# Swapping antibody side chains against a Dorea HNH nuclease domain-containing protein

Target, an HNH nuclease domain-containing protein from Dorea: MEEAEFPKCRIYLPTARKLQSRNIKIRYKTLRDVSNRFISRKDVRKYIFEQKGKKCYLCGSEKDLQIDHIISVYKGAKEMISCDIINSYGNLMPICRKCNAQKSVEEL

Starting antibody Fv, numbered sequentially along each chain: VH: QVQLQQPGAELVMPGASVKLSCKASGYTFTNSFMHWVKQRPGEGLEWIGEILTENGDTNDNQKFKGKATLTVDKSSSTAYMQLSSLTSEDSAVYYCARVLLDSDDLGAMDYWGQGTSVTVSS VL: DIQMTQSPSSLSASLGGKVTITCKASQDIDKQLAWYQHKPGKGPRLLIHYASTLQPGIPSRFSGSGSGRDYSFSISNLEPVDIATYYCLQYDDGDTFGAGTKLELK

All structures and binding outcomes here are computed predictions, not measurements.

## The heavy-chain loops and their neighbours

Round 1 swaps G to Q at heavy-chain position 107, where the CDR-H3 glycine only grazes target N23 and K25. Does the variant gain or lose affinity compared with the starting design?

Result: It is predicted to gain affinity and becomes the working design. Q107 rests against target I26, and heavy-chain L101 picks up contact with target K25. The side chain probably fills space that glycine leaves empty.

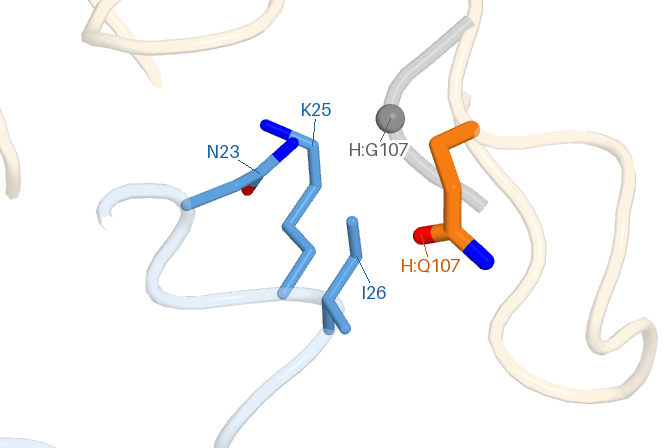
G to Q at heavy-chain 107 (old side chain gray, new orange), with target N23, K25 and I26 in blue. Here and below, any dashes link polar atoms that lie close in one sampled model; the text goes by what most predictions agree on, which may be fewer bonds.

Round 2 makes three heavy-chain swaps: N to I at position 31, D to E at 57 and D to E at 104. N31 hydrogen-bonds to target R32. D57 hydrogen-bonds to target Y74, forms a salt bridge with K78 and lies against both. D104 pairs with target K29, close to the like-charged D33. Does binding get better or worse?

Result: Much worse, by prediction, with no reliable binding pose. Isoleucine cannot make the side-chain hydrogen bond of asparagine, but no single swap can be blamed.

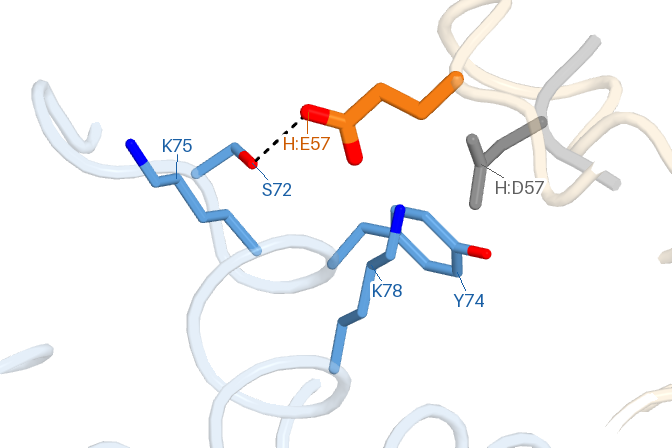
D to E at heavy-chain 57, with target S72, Y74, K75 and K78.

Round 3 swaps F to Q at heavy-chain position 33, D to I at heavy-chain 57 and D to H at light-chain 92. F33 lies against target K25, and D57 holds target Y74 and K78. D92 has a salt bridge to target R22 and a backbone hydrogen bond to target N23. What outcome is expected?

Result: Binding is predicted to be severely impaired, and the antibody's placement becomes uncertain. An aromatic ring and two acids disappear together, so their contributions cannot be separated.

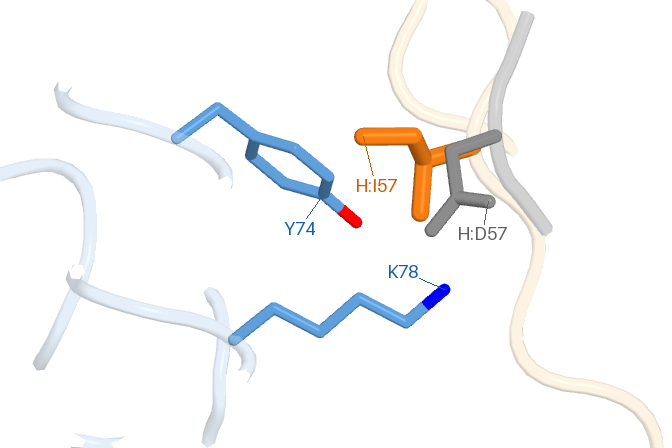
D to I at heavy-chain 57, overlaid on the earlier pose with target Y74 and K78.

Round 4 swaps L to E at heavy-chain position 52, D to S at 57 and V to T at 99. L52 sits against target Y28 and Y74, D57 against target Y74 and K78, and V99 against target K25. Is this worth trying?

Result: Probably not; predicted binding falls steeply and no dependable complex emerges. Making two nonpolar contacts polar may be costly, though the shorter side chain at 57 could also matter.

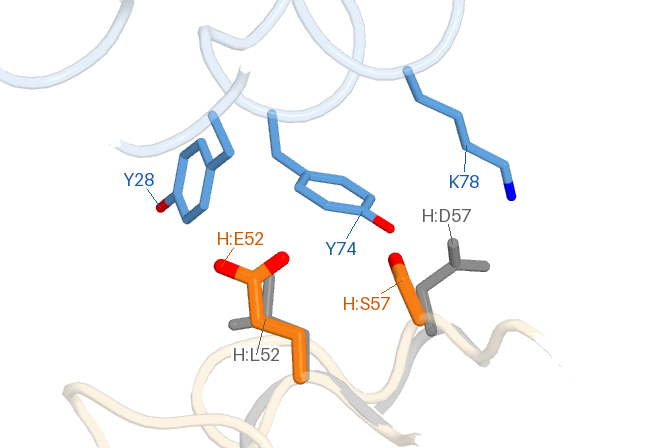
L to E at heavy-chain 52 and D to S at 57, overlaid on the earlier pose with target Y28, Y74 and K78.

## Around target K25, K29 and R32

Round 5 swaps E to V at heavy-chain position 50 and L to M at 101. E50 forms a salt bridge with target K25. L101 nestles against target K25, Y28 and K29, and its backbone hydrogen-bonds to R32. Is the variant a stronger binder?

Result: No, it is predicted to be far weaker, without a settled pose. Valine may leave the lysine's charge unpartnered, and flexible methionine may fit less snugly than leucine.

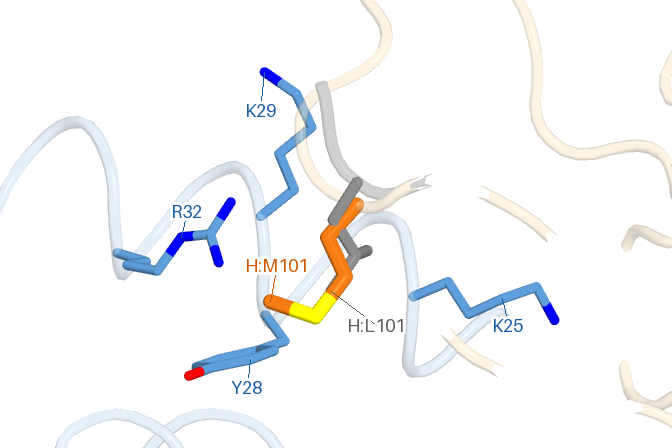
L to M at heavy-chain 101, overlaid on the earlier pose with target K25, Y28, K29 and R32.

Round 6 swaps L to I at heavy-chain position 101, beside target K25, Y28 and K29, and Y to F at light-chain 91, which has a backbone hydrogen bond to target N23. Is affinity gained or lost?

Result: A large loss is predicted, and the docking is unresolved. Both swaps are conservative, and the contacts do not explain so large a drop. Isoleucine's branch nearer the backbone is one possibility.

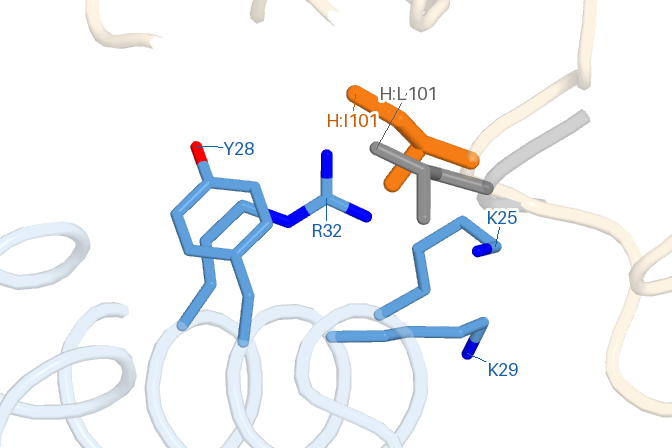
L to I at heavy-chain 101, with target K25, Y28, K29 and R32.

Round 7 swaps N to D at heavy-chain position 31, the hydrogen-bond partner of target R32, and D to T at 104, which sits by target K29 and D33. Will binding be better or worse?

Result: Most likely far worse; the model cannot place the antibody with confidence. Threonine removes a possible repulsion from D33 but also the salt bridge to K29. An acid near R32 does not rescue the pair.

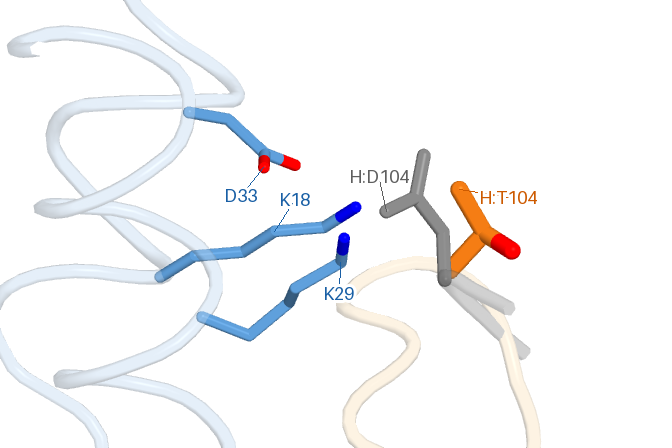
D to T at heavy-chain 104, with target K18, K29 and D33.

## The target's R22 loop and nearby helices

Round 8 swaps D to Q at light-chain position 92, the CDR-L3 residue that pairs with target R22 and bonds backbone to backbone with N23. How is it expected to compare with the working design?

Result: Binding is likely impaired, and the pose is uncertain. Glutamine is neutral and one carbon longer, and that extra reach may put its polar end in the wrong place for R22.

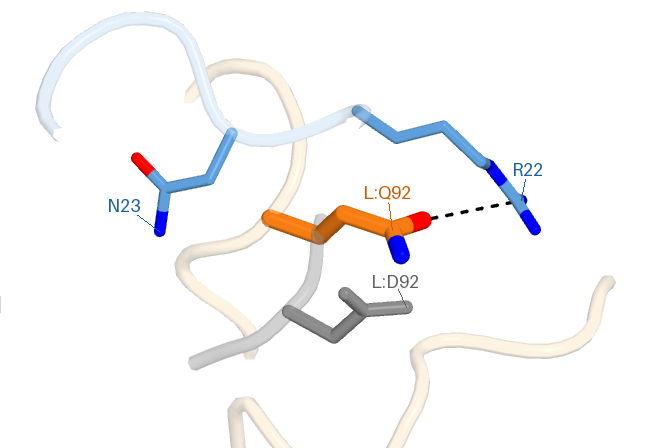
D to Q at light-chain 92, with target R22 and N23.

Round 9 swaps F to D at heavy-chain position 33, where the CDR-H1 ring leans on target K25. Is the swap worthwhile?

Result: Probably not; a sharp fall in binding is predicted, with no trustworthy pose. An acid can attract a lysine's tip, but this position seems to need a broad nonpolar surface against its stem.

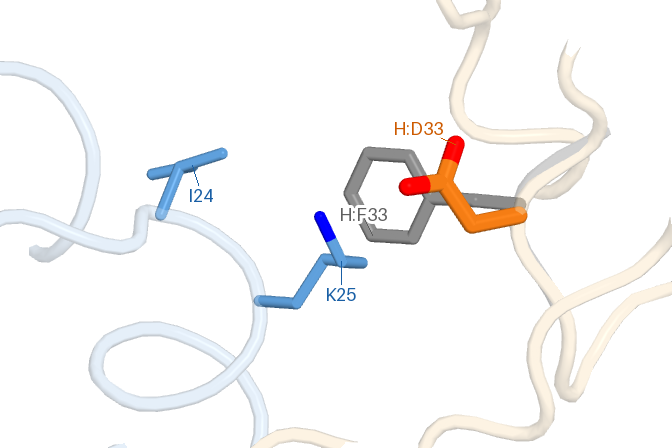
F to D at heavy-chain 33, overlaid on the earlier pose with target I24 and K25.

Round 10 swaps D to P at heavy-chain position 102, which just brushes target K29 in the working design. Does this make a stronger binder?

Result: No, a much weaker one is predicted, with no clear docking. So faint a contact hardly explains it. Proline restricts the backbone and may distort CDR-H3 right beside L101.

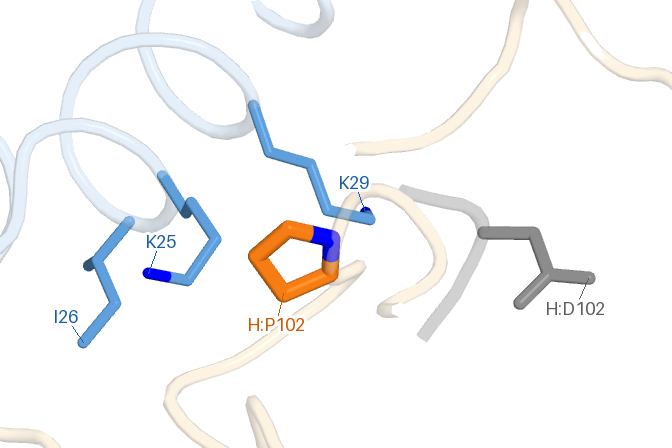
D to P at heavy-chain 102, overlaid on the earlier pose with target K25, I26 and K29.

Round 11 swaps E to S at heavy-chain position 50, the salt-bridge partner of target K25, and G to Y at 56, which skims target L108. Does affinity rise or fall?

Result: Predicted affinity falls heavily, and the complex is poorly defined. As in round 5, the acid facing K25 is gone, but tyrosine could also strain a turn that relies on glycine.

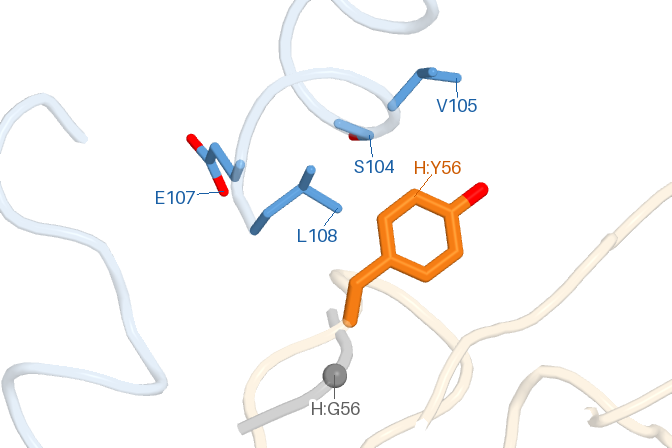
G to Y at heavy-chain 56, with target S104, V105, E107 and L108.

Round 12 swaps G to L at heavy-chain position 56, D to N at 57 and L to Y at 101. G56 grazes target L108, D57 engages target Y74 and K78, and L101 meets target K25, Y28, K29 and R32. Better binding, or worse?

Result: Far worse, most likely, and no convincing pose is found. Added bulk at two positions and a lost charge at the third are all possible causes.

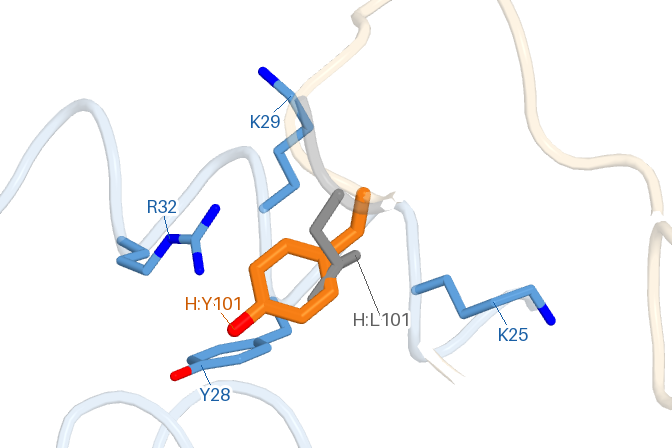
L to Y at heavy-chain 101, overlaid on the earlier pose with target K25, Y28, K29 and R32.

Round 13 swaps D to A at light-chain position 92, opposite target R22 and N23. What is the expected effect?

Result: Binding is likely to be badly impaired, with the pose in doubt. Alanine could keep the backbone bond to N23 but has no polar group for R22. Together with round 8, this suggests that both polarity and length matter.

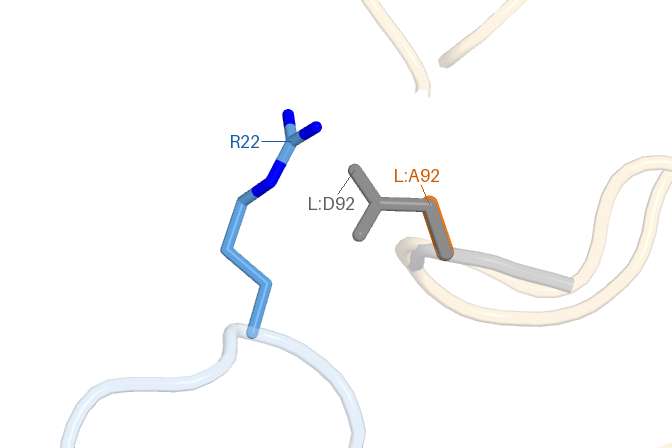
D to A at light-chain 92, with target R22.

## CDR-H2, CDR-H3 and CDR-L3

Round 14 swaps D to N at heavy-chain position 57, next to target Y74 and K78, and L to R at 101, amid target K25, Y28, K29 and R32. Is the pair worth making?

Result: Probably not; predicted binding drops steeply and no stable placement appears. Arginine may be repelled by the three basic residues around it, though the swap at 57 also removes a salt bridge.

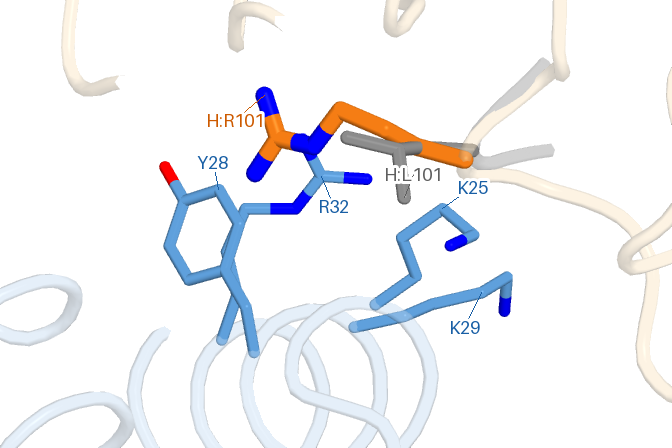
L to R at heavy-chain 101, overlaid on the earlier pose with target K25, Y28, K29 and R32.

Round 15 swaps L to Y at heavy-chain position 101 alone, against target K25, Y28 and K29. Is this variant stronger than the working design?

Result: No, it is predicted to be far weaker, again lacking a reliable pose. This swap alone could account for round 12. The site appears fitted to leucine, with little room for a ring.

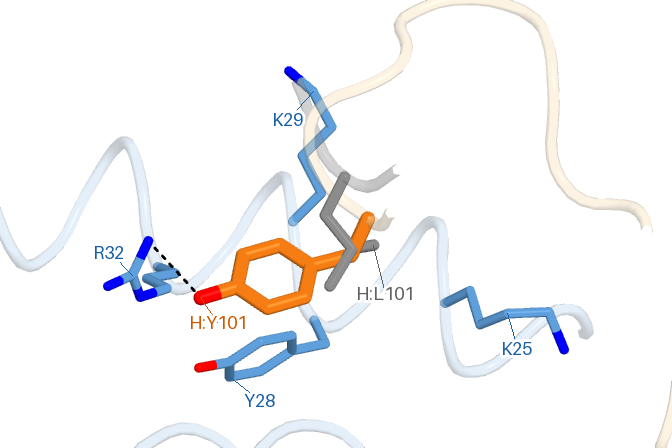
L to Y at heavy-chain 101, with target K25, Y28, K29 and R32.

Round 16 swaps D to E at heavy-chain position 57, Q to Y at heavy-chain 107 and D to N at light-chain 92. D57 contacts target Y74 and K78, Q107 touches target I26, and D92 holds target R22 and N23. Does the variant gain or lose affinity?

Result: A large gain is predicted, and all three swaps enter the working design. Y107 spreads across target K25, I26 and K29. E57 stays against target Y74 and hydrogen-bonds to S72, giving up the K78 salt bridge. N92 lies against target R22, hydrogen-bonds to it and keeps the backbone bond to N23.

Elsewhere, heavy-chain F33 reaches target Y28 and Y74, light-chain Q27 hydrogen-bonds to target R22, and heavy-chain L101 loses target K25. The tyrosine's broader packing is a plausible contributor, but no swap is isolated. E57 also appears in round 2, so its effect cannot be read from either combination.

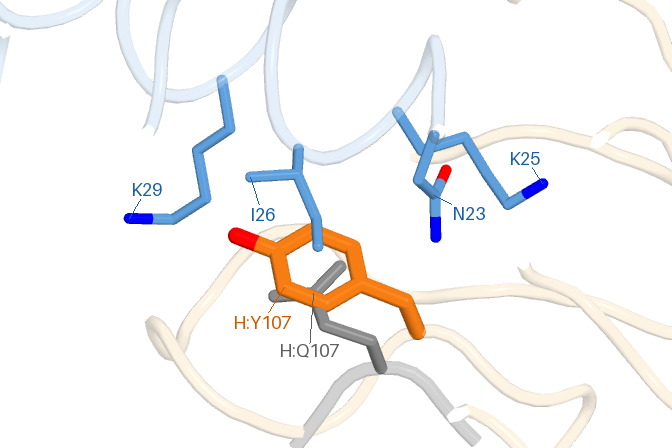
Q to Y at heavy-chain 107, with target N23, K25, I26 and K29.

Round 17 swaps S to D at heavy-chain position 103, in glancing contact with target K29. Does binding improve or worsen?

Result: Most likely neither, and the working design keeps serine. D103 still only brushes K29, probably too loosely for its charge to help.

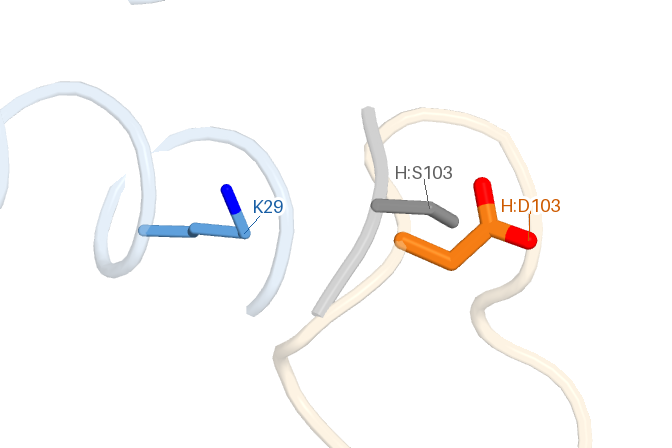
S to D at heavy-chain 103, with target K29.

Round 18 swaps E to W at heavy-chain position 57 and T to S at 58. E57 contacts target S72 and Y74, while T58 has a backbone hydrogen bond to target K78. What binding outcome is expected?

Result: Binding is likely improved, and both swaps are kept. W57 lies against target I24, Y74 and K78, while S58 makes no lasting contact. Heavy-chain F33 loses target Y28 and Y74, and heavy-chain D104 loses a salt bridge to target K18. The large ring may outweigh these losses, though it is not tested alone.

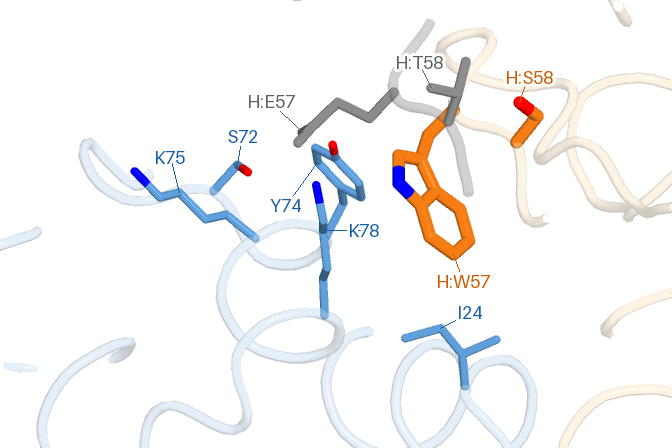
E to W at heavy-chain 57 and T to S at 58, with target I24, S72, Y74, K75 and K78.

## The whole interface

The best design comes from round 18 and differs from the start by heavy-chain W57, S58 and Y107 and light-chain N92. It is predicted to bind far better than the start, with a moderately confident interface.

Its sequence: VH: QVQLQQPGAELVMPGASVKLSCKASGYTFTNSFMHWVKQRPGEGLEWIGEILTENGWSNDNQKFKGKATLTVDKSSSTAYMQLSSLTSEDSAVYYCARVLLDSDDLYAMDYWGQGTSVTVSS VL: DIQMTQSPSSLSASLGGKVTITCKASQDIDKQLAWYQHKPGKGPRLLIHYASTLQPGIPSRFSGSGSGRDYSFSISNLEPVDIATYYCLQYNDGDTFGAGTKLELK

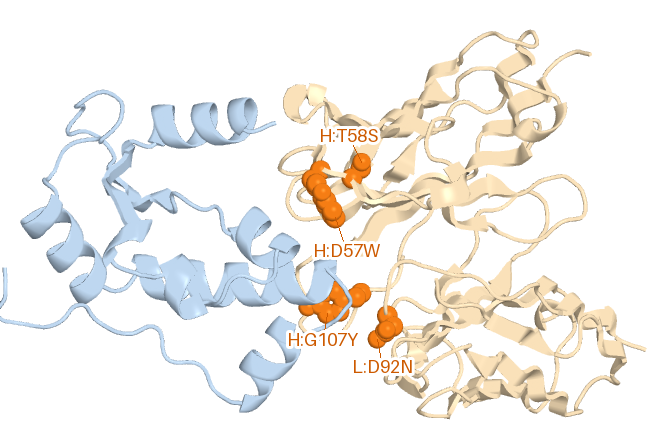
The final complex, with the target pale blue, the binder pale orange and the side chains that differ from the start as orange spheres.

What does this target want from a binder?

The predictions favor nonpolar and aromatic side chains along the target helix bearing K25, I26, Y28 and K29, supplied by heavy-chain F33, V99, L101 and Y107. Heavy-chain L52 and W57 extend that cover to target Y74, with W57 also reaching I24 and K78. The rings at 57 and 107 both arrive with other swaps, so their individual value is inferred.

Polar partners complete the modelled interface: heavy-chain E50 for target K25, D104 for K29 and N31 for R32, although these are only ever swapped in combinations. Target R22 and N23 are held by light-chain Q27, D28, Y91, N92 and D93. Light-chain position 92 appears to need a short polar side chain, D or N, rather than a charge as such.

The predictions argue against aspartate at heavy-chain 33, tyrosine at 101, proline at 102, and alanine or glutamine at light-chain 92. Every variant that replaces heavy-chain E50 or L101 fares much worse. Although this target surface is rich in lysine and arginine, simply adding acids brings no predicted gain, and a close fit seems to matter more.